# Side-chain variants of a minibinder against 3-hydroxyisobutyrate dehydrogenase

The starting design is a 64-residue minibinder whose three helices sit against a helix-and-loop surface of 3-hydroxyisobutyrate dehydrogenase from leotiomyceta. All structures and effects on binding described here are computational predictions, not measurements.

Target sequence, possibly a single domain of the enzyme: MLGLSEAMLLGKRLGVDPQVLADIINNSTGRCWSSEINHPVPGVKARDSSPPAHRNYEGGFVTKLAHKDLALAVSAAKEANVPLAVARCVEETYRPLAKSKEFGDRDFSVIYEALDSLGFTGQSSKL

Starting binder sequence: SPRRRAFRELLRLMRELGRAPPEERRAVGDRIIRHIHEAGPNVVFADIVEALAQLLVAFRAENR

Predicted complex (target, then binder):
Amino acid sequence: MLGLSEAMLLGKRLGVDPQVLADIINNSTGRCWSSEINHPVPGVKARDSSPPAHRNYEGGFVTKLAHKDLALAVSAAKEANVPLAVARCVEETYRPLAKSKEFGDRDFSVIYEALDSLGFTGQSSKL
Amino acid sequence: SPRRRAFRELLRLMRELGRAPPEERRAVGDRIIRHIHEAGPNVVFADIVEALAQLLVAFRAENR
Repeated sequence: MLGLSEAMLLGKRLGVDPQVLADIINNSTGRCWSSEINHPVPGVKARDSSPPAHRNYEGGFVTKLAHKDLALAVSAAKEANVPLAVARCVEETYRPLAKSKEFGDRDFSVIYEALDSLGFTGQSSKL
Repeated sequence: SPRRRAFRELLRLMRELGRAPPEERRAVGDRIIRHIHEAGPNVVFADIVEALAQLLVAFRAENR
């Protein structure tokens, strides 16, 4: 979800048609459940159904629960001495969203909107 | 190298997509998909991300 959202945001800033870029990604090694079924960009066609992004991210798998599962996985991996690079980064990114009134109760694909909203802040300089 | 050539072609096509009028966007997108299929392991998701990022930097420099 996070990697797909980042790629789609780069395309948005460049002015690339989001449906065309989504189709390109689905015909590459970037194809996943998120890119085919639960696309984070509003108005991008999903294969089977209208994803939560088409209904203001309502319903689906809420960000609070997605972050809880990630935090449990990171904790278990730390106890087991298994290094997590990608999963740790994803947990850290979702952590403030899980606490947000705006994003916490929305589908975890809302991370696309959250990243889009951060594109002008000094938050990257604090990380 | 085959990978370096495949990336240069991806970059050229992605630039064309970013500049394409609405009626041409699907056709340019289909050419990118064909290039990805023909390049096989020489074009992966990370190359798509890199191409978008490089073009975004170039685009912003042109519009300053």

Binder helix 1 sets Leu17 against target Val16 and Val20. From helix 2, Arg26 forms a salt bridge with target Asp23, while Ile32, Ile33 and Ile36 lie along target Ile24, Asn27 and Ser28. Val44, in the following loop, meets target Thr29. On helix 3, Phe45 rests among target Ala7, Ile25 and Gly30, and Leu52, Leu55 and Leu56 together cover target Leu10, Arg13, Leu14 and Leu21. Binder Arg60 lies near the like-charged target Arg13.

Each variant is made from the current lead, initially the starting design, and compared with it.

## 1. L17Y

The L17Y variant is built from the starting design and is predicted to be much the weaker binder. Binder Leu17 fits against target Val16 and Val20, whereas with tyrosine the binder cannot be placed reliably on the target. The larger, hydroxyl-tipped ring is probably a poor match for this small aliphatic patch.

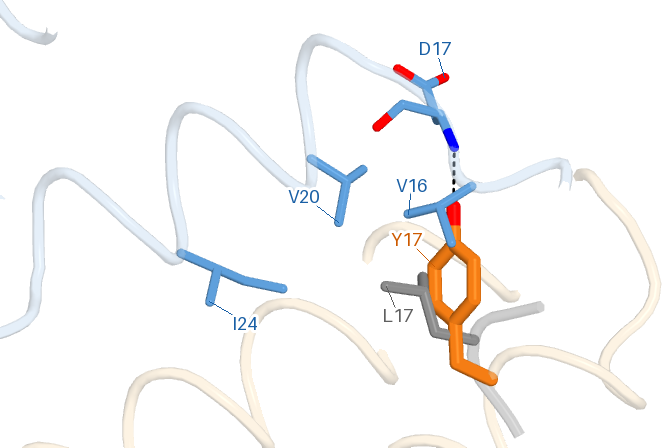
L17Y near target Val16, Asp17, Val20 and Ile24, with the old side chain in gray, the new one in orange and target residues in blue. In every panel, a dashed line is a polar contact in that particular model; the text goes by what most predictions agree on, which may be fewer bonds.

## 2. V44H

V44H, applied to the starting design, yields a binder of about the same predicted strength. Val44 in the binder's loop leans on target Thr29, which histidine only grazes. That loosening has little apparent cost, suggesting that this contact contributes little. Valine is retained.

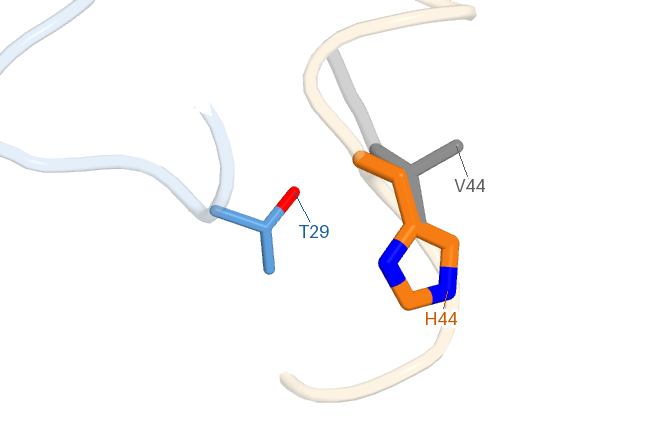
V44H beside target Thr29.

## 3. L55A

With L55A in place, the variant is expected to outperform the current lead. Both leucine and alanine at this helix 3 position contact target Leu14, and binder Arg26 gains a contact with target Val20. A methyl group seems sufficient here, and removing bulk may let the helices settle more comfortably on the target. L55A is carried forward.

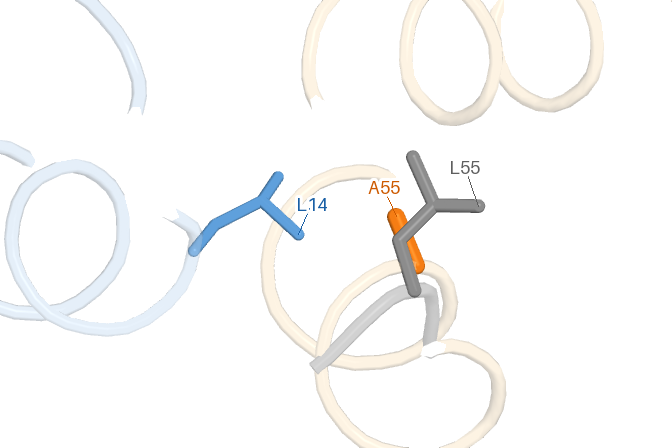
L55A beside target Leu14.

## 4. F59K

For F59K, the prediction is better binding. Phe59 on binder helix 3 lies against target Leu14. Lysine preserves that contact and adds a hydrogen bond to the backbone of the same residue. It plausibly suits the end of this target helix because its methylene groups can cover the leucine while its amino group reaches an available carbonyl. Although binder His37 loses contact with target Asn27, F59K joins L55A in the current lead.

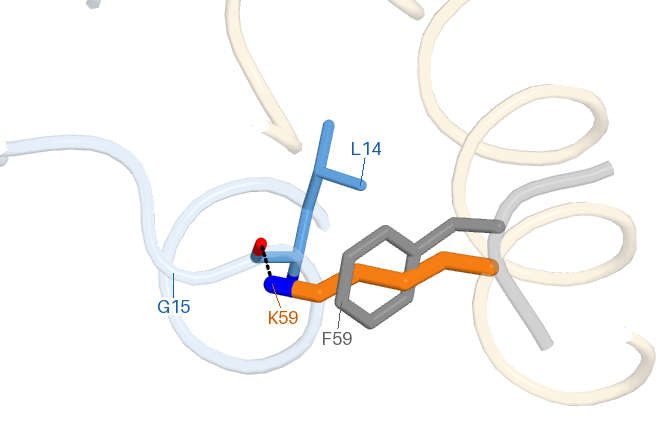
F59K with target Leu14 and Gly15.

## 5. F45L

Built from the L55A/F59K lead, the F45L variant is modelled as a far weaker binder. Binder Phe45 contacts target Ala7, Ile25 and Gly30 and makes a backbone hydrogen bond to target Thr29. Leucine keeps the hydrogen bond and the Gly30 contact but no longer reaches Ala7 or Ile25. New contacts from binder His37 to target Asn27 and binder Ile48 to target Ile24 do not compensate. The aromatic ring appears to span a space that leucine cannot fill.

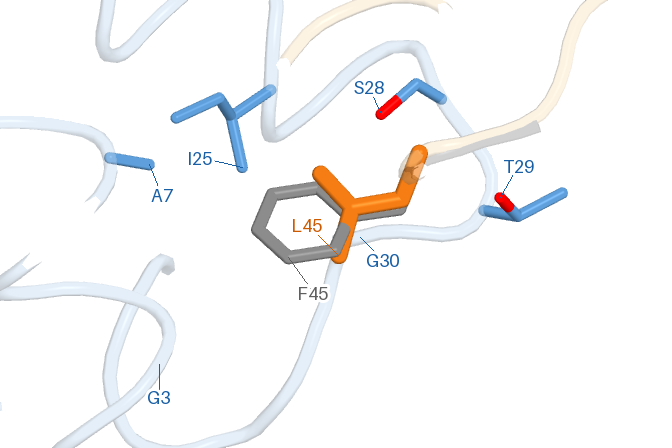
F45L among target Gly3, Ala7, Ile25, Ser28, Thr29 and Gly30.

## 6. I33H

Applying I33H yields a much looser binder in the prediction. Ile33 on binder helix 2 lies across target Asp23, Ile24 and Asn27, and the histidine variant has no dependable bound arrangement. A rigid, polar ring is presumably a poor substitute for an aliphatic side chain against target Ile24.

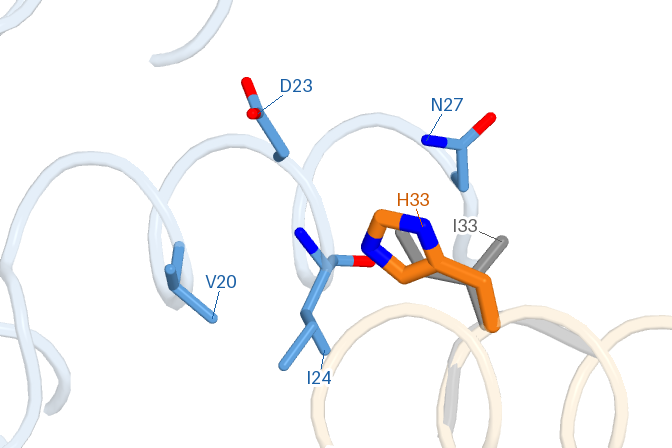
I33H with target Val20, Asp23, Ile24 and Asn27.

## 7. L17G

If L17G is made, the current lead is expected to remain by far the better binder. Glycine gives up the contact of binder Leu17 with target Val20 and scarcely reaches target Val16. The salt bridge from binder Arg25 to target Asp17 also disappears, although binder His37 regains target Asn27. Glycine probably leaves a gap and may destabilize helix 1. Together with L17Y, this points to a site that favors a medium-sized hydrophobic residue.

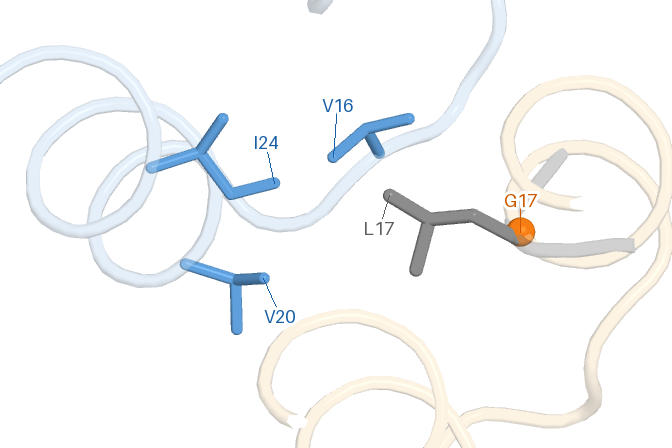
L17G with target Val16, Val20 and Ile24.

## 8. I36Y

The computed verdict on I36Y is much worse binding. Like Ile36, the tyrosine on binder helix 2 contacts target Ser28, and it adds hydrogen bonding to target Thr29, including its backbone. However, binder Val44 loses target Thr29 and binder Phe45 loses target Ala7. The large ring may gain its hydrogen bonds by displacing neighbors whose packing is worth more.

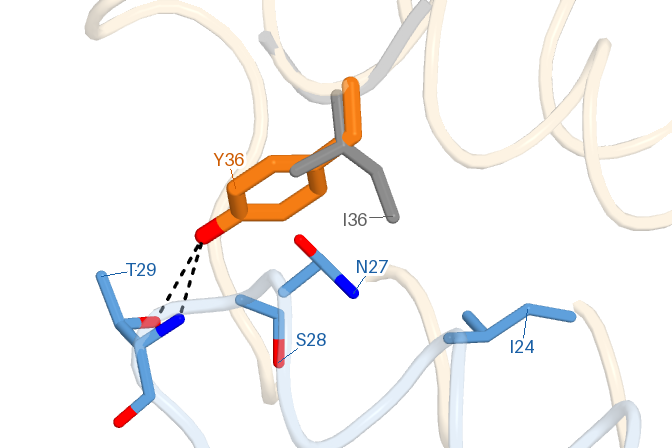
I36Y with target Ile24, Asn27, Ser28 and Thr29.

## 9. R25L

The R25L variant, built from the current lead, is predicted to be the weaker binder. Arg25 on binder helix 2 forms a salt bridge with target Asp17, whereas leucine only brushes target Asp17 and Val20. Binder His37 picks up target Asn27, but the likely overriding effect is that the aspartate loses a polar partner.

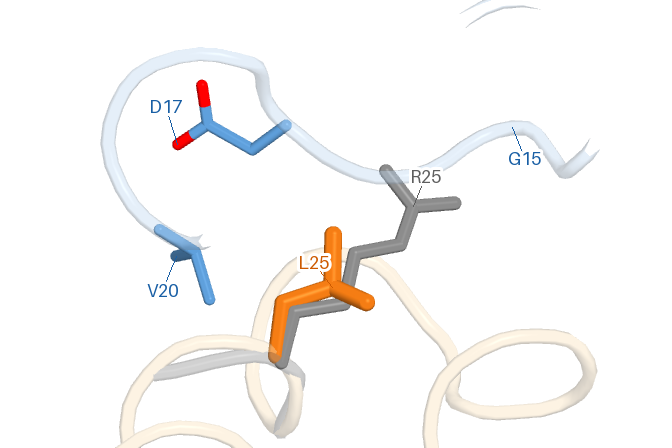
R25L with target Gly15, Asp17 and Val20.

## 10. I36N

I36N yields a binder computed to be far looser than the current lead. The contact of binder Ile36 with target Ser28 is lost, and asparagine makes only a glancing approach to target Ile24. An added contact between binder Phe45 and target Gly3 does not make up for this. Considered with I36Y, the result suggests that position 36 needs compact, nonpolar bulk.

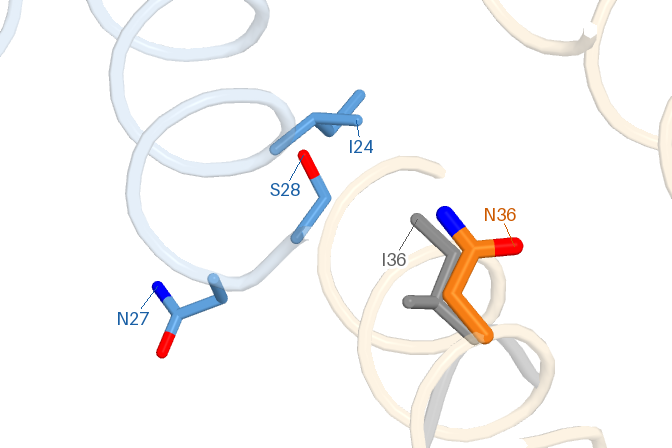
I36N with target Ile24, Asn27 and Ser28.

## 11. R64T

With R64T in place, the variant is expected to roughly match the current lead. Neither arginine nor threonine at the binder's C-terminus makes a lasting contact with the target, which probably explains the indifference. Binder His37 gains a contact with target Asn27 without evident benefit. The change is not kept.

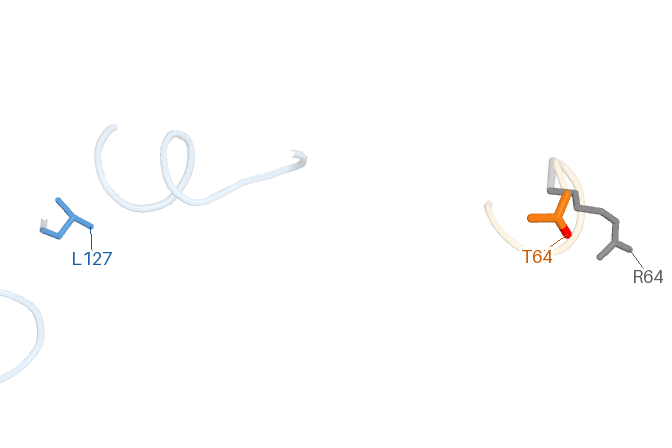
R64T with target Leu127.

## 12. L52W

For L52W, the prediction is far worse binding. Leu52 on binder helix 3 nestles against target Leu10 and Leu21, and with tryptophan the binder's position on the target becomes uncertain. The indole is hydrophobic too, but it is probably too large for the space between these target helices.

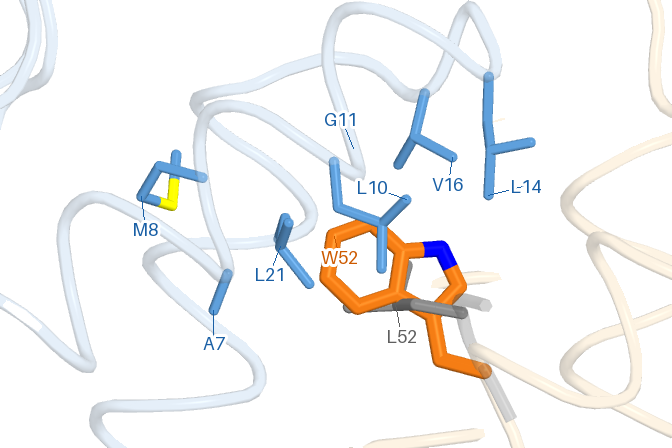
L52W among target Ala7, Leu10, Gly11, Leu14, Val16 and Leu21.

## 13. R25V

The R25V variant is made from the current lead and is modelled as the weaker binder. Valine exchanges the salt bridge between binder Arg25 and target Asp17 for a nonpolar contact with target Val20, while binder Arg26 loses its own contact with that valine. As with R25L, a hydrophobic side chain seems unable to replace a polar link to this target loop.

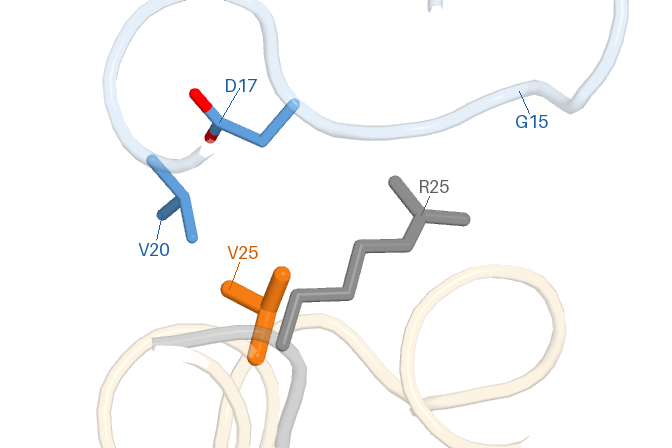
R25V with target Gly15, Asp17 and Val20.

## 14. R60A

R60A, applied to the current lead, yields looser predicted binding. Arg60 on binder helix 3 sits close to target Arg13, and alanine makes no persistent target contact. Removing a positive charge from beside another might be expected to help, so the contacts do not explain this result.

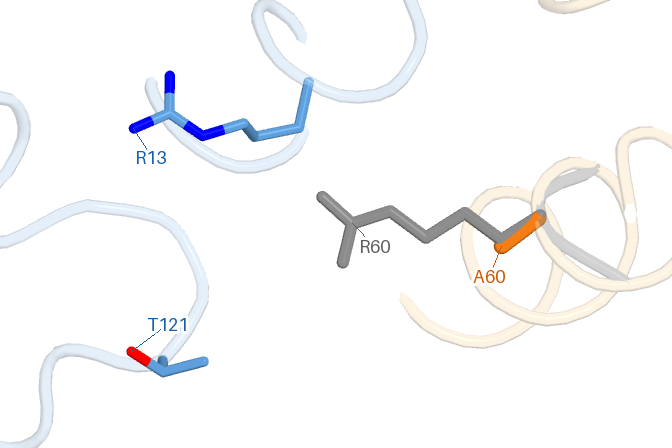
R60A with target Arg13 and Thr121.

## 15. F45K

If F45K is made, the current lead is predicted to remain much the better binder. Binder Phe45 occupies the site formed by target Ala7, Ile25 and Gly30, whereas no trustworthy placement emerges for the lysine variant. A slender, charged side chain probably neither fills this nonpolar site nor tolerates burial there, consistent with the need for a ring suggested by F45L.

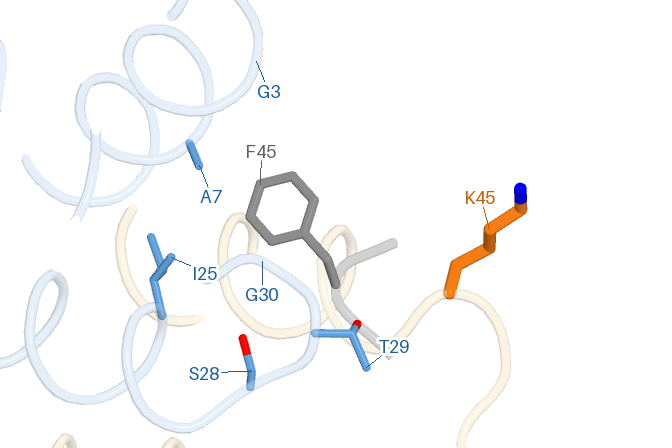
F45K laid onto the earlier design's pose, with target Gly3, Ala7, Ile25, Ser28, Thr29 and Gly30.

## 16. R25Q

The computed verdict on R25Q is better binding. The salt bridge from binder Arg25 to target Asp17 gives way to hydrogen bonds from glutamine to the backbone of target Gly15 and Asp17. An amide can both donate and accept hydrogen bonds, which suits the exposed backbone of a loop. Alongside R25L and R25V, this suggests that well-placed polar groups matter here more than charge itself. R25Q is carried forward with L55A and F59K.

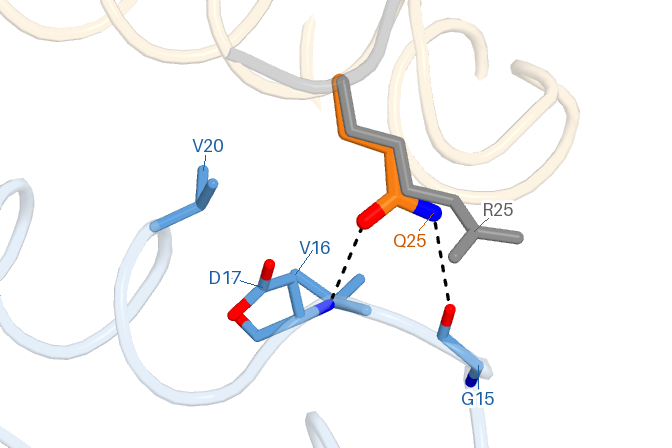
R25Q with target Gly15, Val16, Asp17 and Val20.

## 17. I33R

Built from the R25Q/L55A/F59K lead, the I33R variant is predicted to be the weaker binder. Arginine retains the contacts of binder Ile33 with target Asp23, Ile24 and Asn27 and adds a backbone hydrogen bond to Asn27, so the contacts alone do not account for the decline. Its flexible aliphatic stem may imitate isoleucine better than histidine does, while still fitting less snugly. Isoleucine is retained.

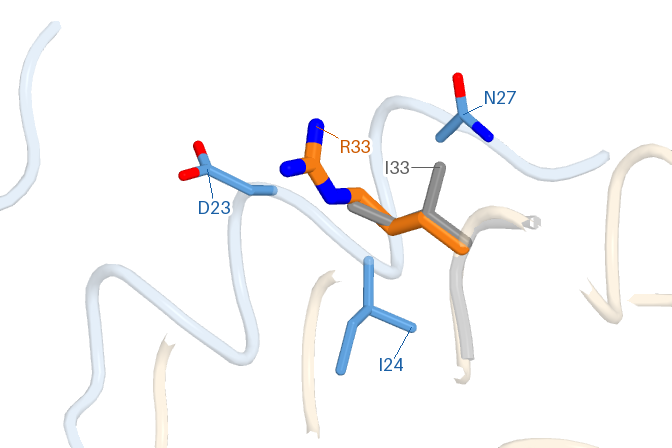
I33R with target Asp23, Ile24 and Asn27.

## Final design

The best design of the series carries R25Q, L55A and F59K. It is predicted to bind far better than the starting design, and its interface is modelled with confidence.

Final binder sequence: SPRRRAFRELLRLMRELGRAPPEEQRAVGDRIIRHIHEAGPNVVFADIVEALAQALVAKRAENR

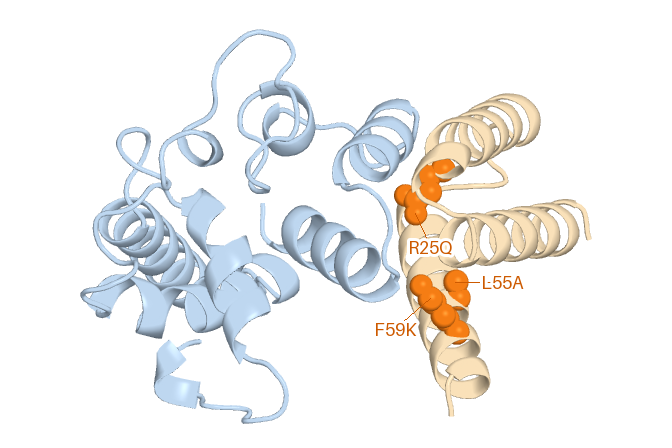
The final complex, with the target in pale blue, the binder in pale orange and the side chains changed by R25Q, L55A and F59K as orange spheres.

## What this target wants from a binder

The predictions favor a closely fitted hydrophobic center carried by binder positions 17, 33, 36, 45 and 52. Leucine suits position 17, against target Val16 and Val20, and position 52, against target Leu10 and Leu21. Isoleucine suits positions 33 and 36, along the target stretch from Asp23 to Ser28. Position 45 favors a phenyl ring that reaches target Ala7 and Ile25.

Around that center, the predictions favor side chains that hydrogen bond to the target backbone from Leu14 to Asp17, namely glutamine at binder position 25 and lysine at 59. Alanine is preferred to leucine at binder position 55, and arginine to alanine at 60 despite the nearby like charge. Binder positions 44 and 64 tolerate the changes tried.

The changes to avoid, on these predictions, are bulky rings at binder positions 17, 36 and 52, smaller side chains at 17 and 45, polar or charged ones at 33, 36 and 45, and purely hydrophobic ones at 25. Added hydrogen bonds appear to help only when the hydrophobic center stays intact.